Scientist: The target is a flavin reductase from Burkholderiaceae, possibly just one domain of it: MARIGAAVNIITTTTPSGDVGMTVSAVCSVTDDPATVLVCIGRSSRQYGHFSTAGIICVNVLSHEHEVLAPIFAGKGDIQMNERFTYGEWIRLVTGAPVLATATASLDCTVDRSVDIGTHTVFFCAVQGIHLGSSGSGLVYHGRAYHRLP

The starting minibinder is: GSSSSSSSSSRRRERDEENLERALALFVEIMQLLEEGGSQREINRLLAQLEEEYEEAKDNGSKFADIIRAMIAYLRAQM

The predicted pose of the binder on its target:
């Protein structure tokens, strides 16, 4: 297989001035007691400061149905942050961060610690709540779909 | 004893944290290459280095060994 790619996520948080989100690929689940996920954010990102100070991060795992949403949260079209959130159905779980209702899975987290690595910061995020989307999780765990996405 | 454990524990903690930081740097670099559509040869080279960091963590009994293993498993699933 010559194709190389990474899973796509939208990470979200909230601030006194409103909700913030950005599309990222560097997200990794590393432990399940306590449940912890790593999130890597480039320090040159416009949204970095919001994530580094908020203390909460929700990881929204995307599927093929989010092909329009992912570019918007990556900055395509120069759409203002508050308008970006009109392109999806967003709910809240436990931290107050926006949660994408249609995500394959959403991991609503608090930040335990962070480590600066080169141009990036790696956030260690403790999972406080999970939301599972109805359309993605069942199909993903069927043998045929899962085997085609190693 | 606690005094002996305290001194050797501090050096082990620093060693294990440095091992984790090297692993994190490799993880970030590989993720960037995957995102860019970078060379599979370069990704494989870096992944081999990350596997060496995992073996070091295992050999040292590092509490970070499971995290490094999870990084490797995650990266392989992206390929």
């Amino acid at each position: 297989m010559a194709r190389i790619g990474a899973a796509v996520n939208i990470i979200t948080t909230t601030t006194p001035s409103g909700d913030v989100g950005m599309t990222v690929s560097a997200v990794c689940s590393v432990t399940d007691d306590p449940a912890t996920v790593l999130v890597c954010i480039g320090r040159s990102s416009r949204q970095y400061g919001h994530f580094s100070t908020a203390g909460i991060i929700c990881v929204n795992v995307l599927s093929h149905e989010h092909e329009v949403l992912a570019p918007i949260f990556a900055g395509k079209g120069d759409i203002q942050m508050n308008e970006r959130f009109t392109y999806g159905e967003w709910i809240r779980l436990v931290t107050g961060a926006p949660v994408l209702a249609t995500a394959t899975a959403s991991l609503d987290c608090t930040v335990d610690r962070s480590v600066d690595i080169g141009t990036h910061t790696v956030f260690f995020c403790a999972v406080q709540g999970i939301h599972l989307g109805s359309s993605g999780s069942g199909l993903v765990y069927h043998g045929r779909a899962y085997h085609r996405l190693p | 004893g606690s005094s002996s454990s305290s001194s050797s524990s501090s050096r082990r903690r620093e060693r294990d944290e440095e091992n984790l930081e090297r692993a994190l740097a490799l993880f970030v670099e590989i993720m960037q290459l995957l995102e860019e559509g970078g060379s599979q040869r370069e990704i494989n080279r870096l992944l081999a280095q990350l596997e060496e960091e995992y073996e070091e963590a295992k050999d040292n009994g590092s509490k970070f060994a499971d995290i490094i293993r999870a990084m490797i498993a995650y990266l392989r699933a992206q390929m």

Colleague: All the structures and outcomes here are model predictions, and none has been checked by experiment.

Scientist: The first candidate is Q78S. The binder's Gln78, in helix 3, hydrogen-bonds to the backbone of target Ala7. How does the variant stack up against the starting design?

Colleague: It's ahead in predicted binding and becomes the current lead. Ser78 makes a backbone-to-backbone hydrogen bond with target Gly5, though binder Glu35 loses its bond to target Ser25. The smaller side chain may let the main chains approach each other.

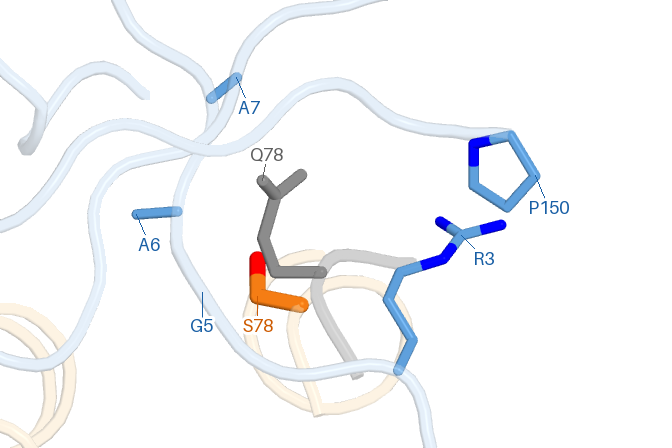
Q78S near target Gly5, Ala6 and Ala7, with the old side chain gray, the new one orange and target residues blue. The close-ups each come from a single predicted structure, whose polar contacts are dashed; the discussion ignores those that don't recur across predictions.

Scientist: Binder Glu36, in helix 1, only grazes target Gly143. Does E36K lose affinity?

Colleague: Yes, predicted affinity falls. Lys36 finds no stable contact, although binder Glu35 regains its bond to target Ser25. With target Arg144 nearby, a positive charge may be unwelcome.

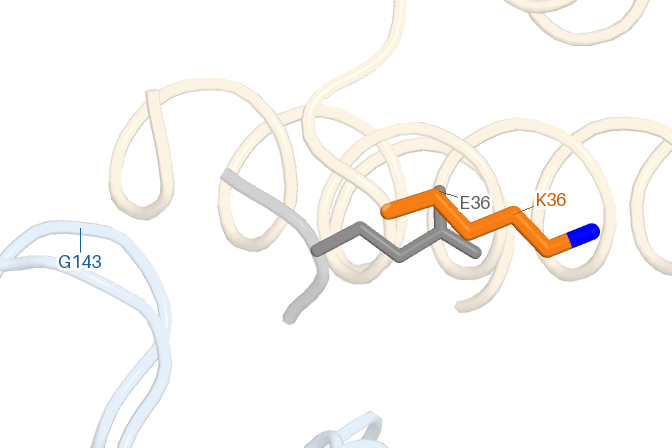
E36K beside target Gly143.

Scientist: Should E36Y, replacing that same glutamate, go into affinity maturation?

Colleague: No, it's predicted to undermine binding badly. Tyr36 rests against target Arg144, but binder Ser78 loses its bond to target Gly5. Both replacements remove a negative charge, which may matter even without close contact.

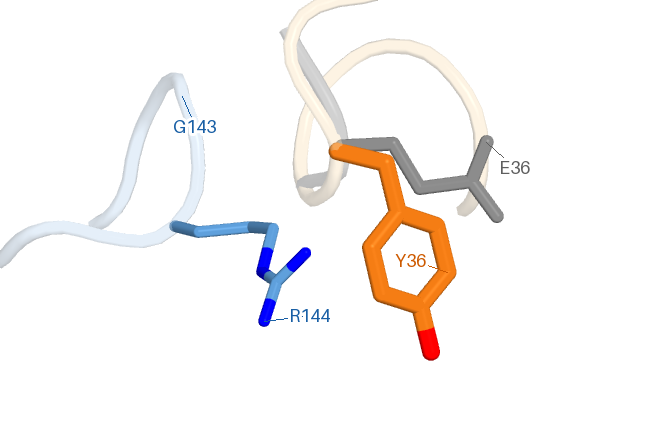
E36Y with target Gly143 and Arg144.

Scientist: Binder Leu20, in helix 1, brushes target Arg113 and Phe124. Would L20K loosen the grip?

Colleague: Yes, the modelled grip is much looser, and no reliable bound arrangement emerges. Lysine might be repelled by that arginine or disturb the binder's own packing.

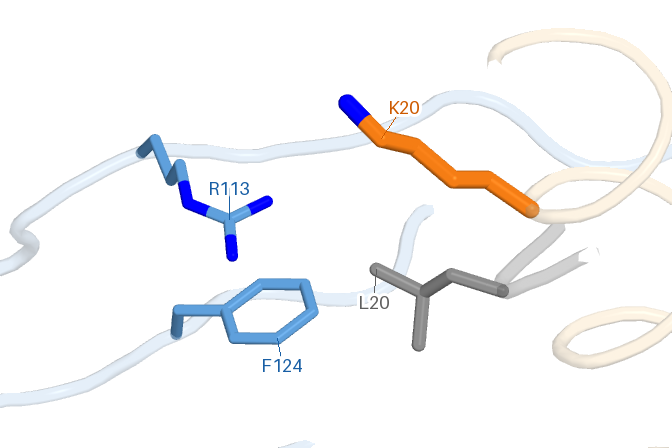
L20K near target Arg113 and Phe124.

Scientist: A helical turn along, binder Leu24 sits against target Val115, Ile117, Val122 and Phe124. Is L24W an improvement or a liability?

Colleague: A serious liability in the predictions, with no trustworthy placement of the binder. Tryptophan is hydrophobic like this patch of strands, but probably too bulky to fit.

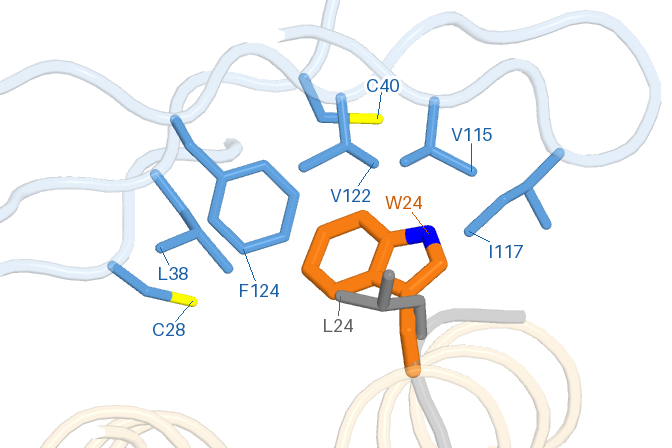
L24W among target Val115, Ile117, Val122 and Phe124.

Scientist: Binder Met31, also in helix 1, leans on target Ala26. How does M31Y compare with the current lead?

Colleague: Its predicted binding is far behind. Tyr31 keeps that contact and hydrogen-bonds to target Ser25, and binder Val28 reaches target Ile117. But binder Phe27 leaves target Cys28, and binder Glu35 leaves target Ser25 and Tyr141. The rigid ring may displace neighbours that flexible methionine accommodates.

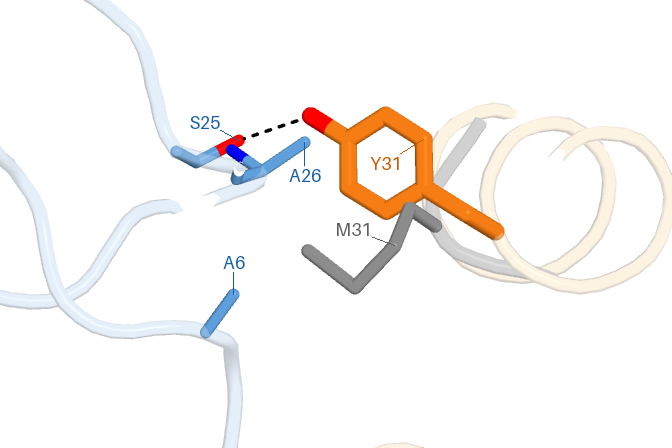
M31Y with target Ser25 and Ala26.

Scientist: Back to binder Leu24 and its hydrophobic patch. Does L24K cost affinity?

Colleague: Yes, a great deal is predicted to be lost, and the binder's position becomes uncertain. Burying a charge there is probably costly. Together with tryptophan, this suggests the site needs both the right size and a nonpolar character.

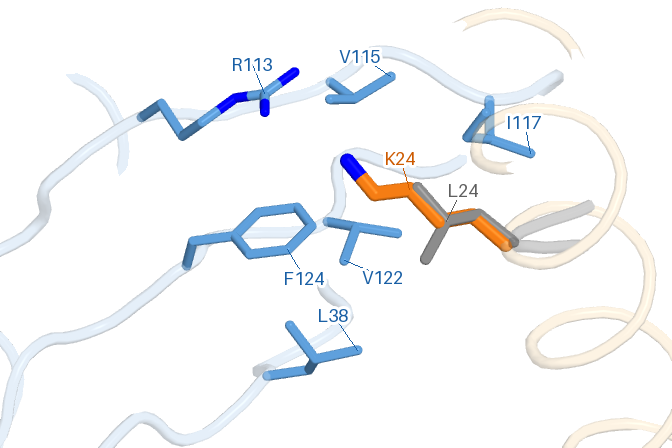
L24K laid onto the earlier design's pose, near target Val115, Ile117, Val122 and Phe124.

Scientist: Binder Met71, in helix 3, contacts target Leu38. Does M71L belong in affinity maturation?

Colleague: Yes, it's predicted to boost binding, so it joins Q78S in the current lead. Leu71 packs against target Cys28 instead, while binder Leu24 loses touch with target Val115. Leucine stays hydrophobic but is less flexible, so it may settle against the strand more readily.

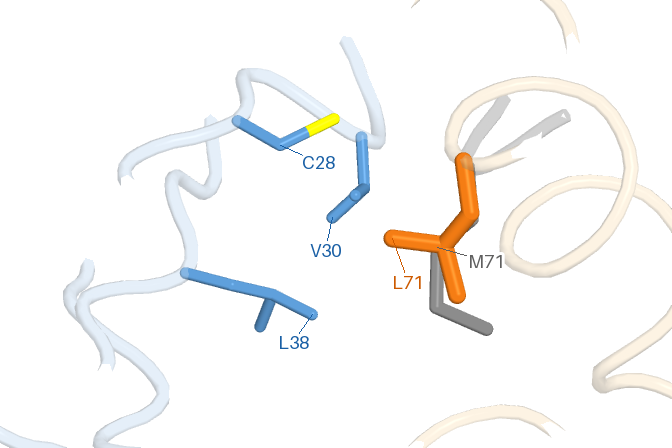
M71L with target Cys28, Val30 and Leu38.

Scientist: In the same helix, binder Ile67 rests on target Val30. Would I67L lose grip?

Colleague: Yes, the computed grip loosens. Leu67 still touches that valine, so the contacts don't explain it. Isoleucine's branching may simply fit better.

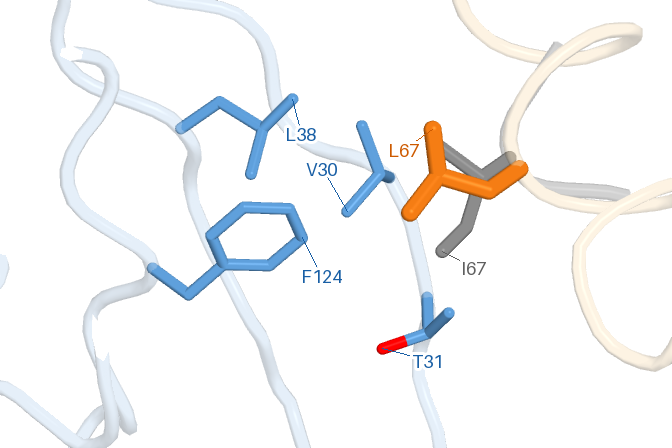
I67L near target Val30 and Phe124.

Scientist: In the current lead, binder Glu36 lightly touches target Gly143 and Arg144. Does E36K help or hurt in this background?

Colleague: It hurts predicted binding again. Lys36 now lies against target Arg144, but that brings like charges together, which could explain why the contact doesn't pay.

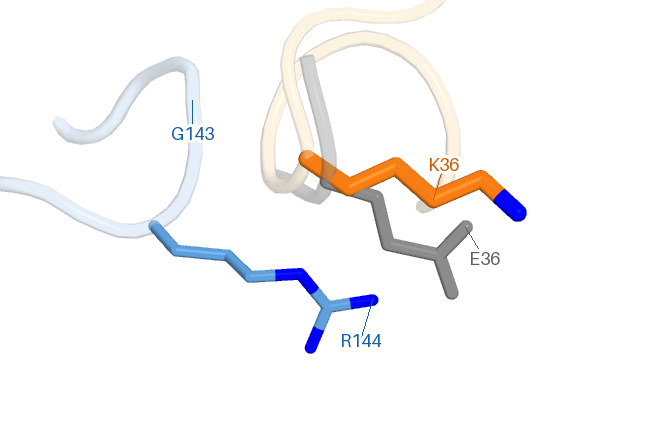
E36K with target Gly143 and Arg144.

Scientist: Next door, binder Glu35 packs against target Ser25 and Tyr141, and its backbone hydrogen-bonds to those of target Gly143 and Arg144. Where does E35Q stand against the current lead?

Colleague: Behind it in predicted binding. Gln35 keeps all those contacts, so they offer no explanation. The shape is nearly unchanged, which points to the missing negative charge.

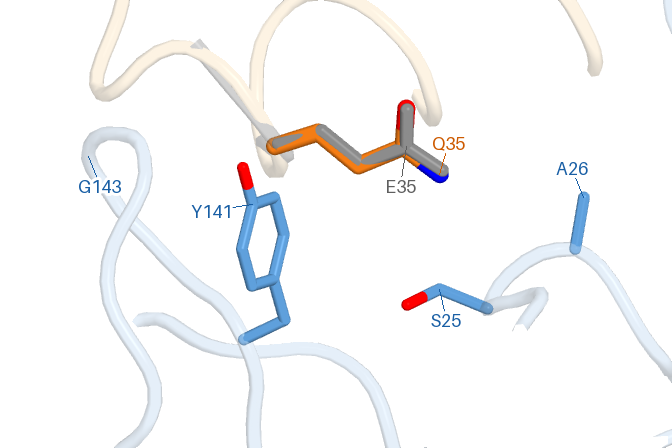
E35Q with target Ser25, Tyr141 and Gly143.

Scientist: And does E35K, at that same glutamate, give up affinity?

Colleague: Yes, the predicted loss is large. Lys35 holds no lasting contact, binder Met31 leaves target Ser25, and binder Ser78 loses its bond to target Gly5. Reversing the charge costs more than neutralizing it, consistent with a preference for an acid near target Arg144.

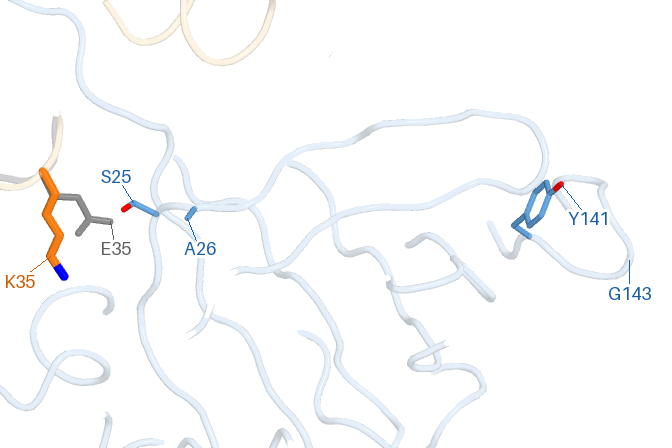
E35K near target Ser25, Tyr141 and Gly143.

Scientist: Binder Leu71 now sits on target Cys28. Is L71S one for affinity maturation?

Colleague: No, it's expected to weaken binding severely, and no dependable complex is predicted. Small, polar serine probably leaves a gap that methionine and leucine both fill.

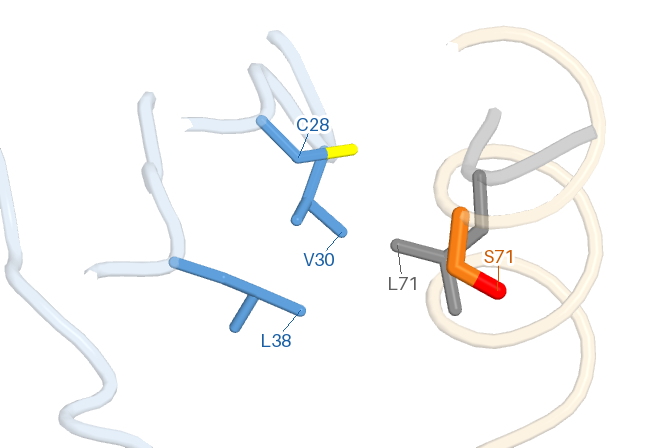
L71S near target Cys28, Val30 and Leu38.

Scientist: Binder Leu34, in helix 1, makes a backbone-to-backbone hydrogen bond with target Gly143. Would the grip slip with L34Q?

Colleague: Yes, sharply in the predictions. Gln34 has no persistent contact. Binder Glu21, Phe27 and Glu35 lose their packing with target Ile117, Cys28 and Ser25 respectively, though Glu35 gains a hydrogen bond to that serine. Glutamine has the same backbone, so leucine's side chain presumably helps hold the helix in place.

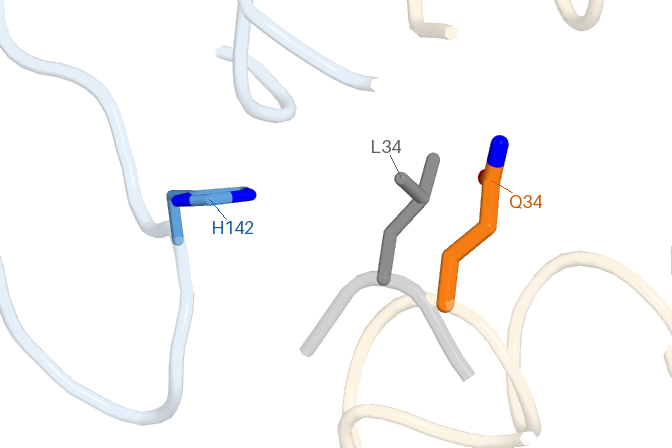
L34Q beside target His142.

Scientist: Binder Glu21, earlier in helix 1, lies against target Val115 and Ile117. Is E21Y a gain or a liability?

Colleague: A major liability for predicted binding. Tyr21 touches the same residues, while binder Met31 leaves target Ser25 and binder Glu35 hydrogen-bonds to it. Those shifts don't clearly explain so large a drop, but the added bulk or lost charge may contribute.

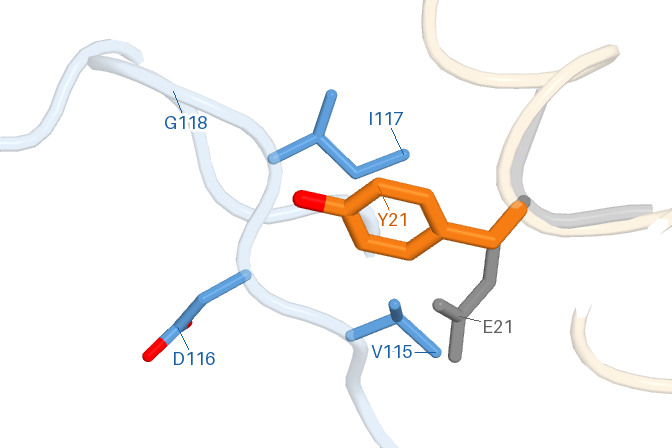
E21Y with target Val115 and Ile117.

Scientist: Binder Met79, in the loop at the chain's end, just skims target Arg3 and Ile4. How does M79R measure up against the current lead?

Colleague: Roughly level in predicted binding, so it isn't carried forward. Arg79 only skims target Arg3. Binder Gln32 leaves target His120, and binder Tyr74 loses its packing with target Val27 and its bond to the backbone of target Ser25, at no evident net cost. The chain end is probably exposed enough to tolerate a charge.

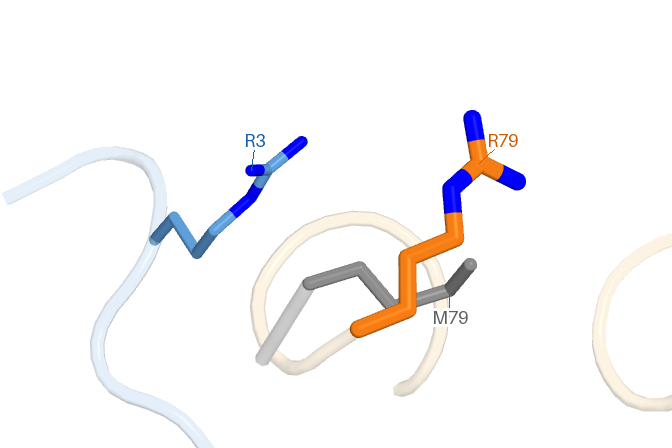
M79R beside target Arg3.

Scientist: Binder Val28, in helix 1, contacts target His120. Does V28I lose affinity?

Colleague: No, it gains predicted affinity and becomes the current lead. Ile28 keeps target His120 and also reaches target Cys40 and Ile117. Binder Leu24 picks up target Val122, while binder Gln32 leaves target His120. The extra carbon probably fills spare hydrophobic space without crowding it.

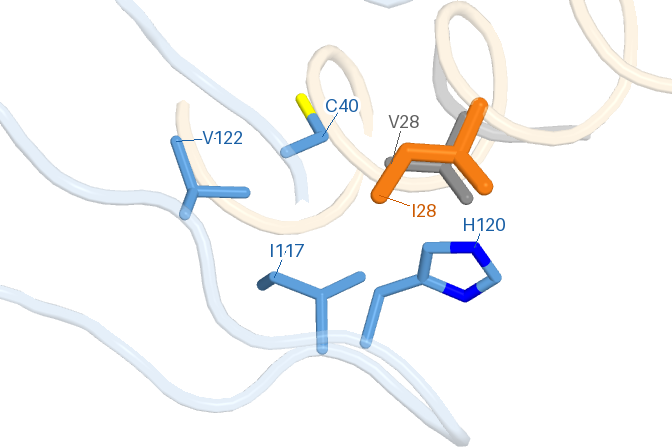
V28I with target Cys40, Ile117, His120 and Val122.

Scientist: Which design is best overall?

Colleague: The one combining Q78S, M71L and V28I. It's predicted to bind far better than the start, with a confidently modelled interface. Its sequence is: GSSSSSSSSSRRRERDEENLERALALFIEIMQLLEEGGSQREINRLLAQLEEEYEEAKDNGSKFADIIRALIAYLRASM

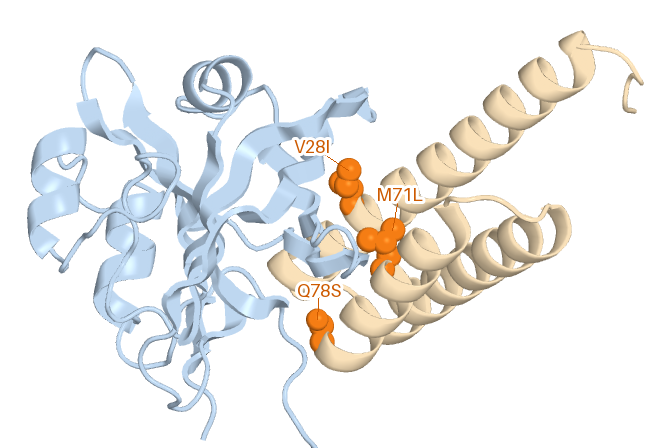
The final complex, with the target pale blue, the binder pale orange and side chains that differ from the start as orange spheres.

Scientist: So what does this target want from a binder?

Colleague: The predictions favor closely fitted hydrophobic side chains against its strands. From binder helix 1, Leu24 meets target Ile117 and Val122, Phe27 meets target Cys28 and Cys40, and Ile28 meets target Cys40, Ile117 and His120. From helix 3, Ile67 and Ala70 cover target Val30, while Leu71 and Tyr74 cover target Cys28, the tyrosine also bonding to the backbone of target Val27.

Around that core, they favor keeping binder Glu21 against target Val115 and Ile117, and flexible binder Met31 by target Ser25 and Ala26. Binder Leu34 and Glu35 make backbone bonds to the target's Gly143–Arg144 loop, where glutamates at binder positions 35 and 36 are preferred. A small serine at binder position 78 goes with a backbone bond to target Gly5.

In the binder, the predictions argue against bulky aromatics at 21, 24, 31 and 36, lysine at 20, 24, 35 and 36, and polar replacements for the leucines at 34 and 71. They favor small adjustments of hydrophobic shape, judged site by site, since leucine suits position 71 while isoleucine is preferred at 67.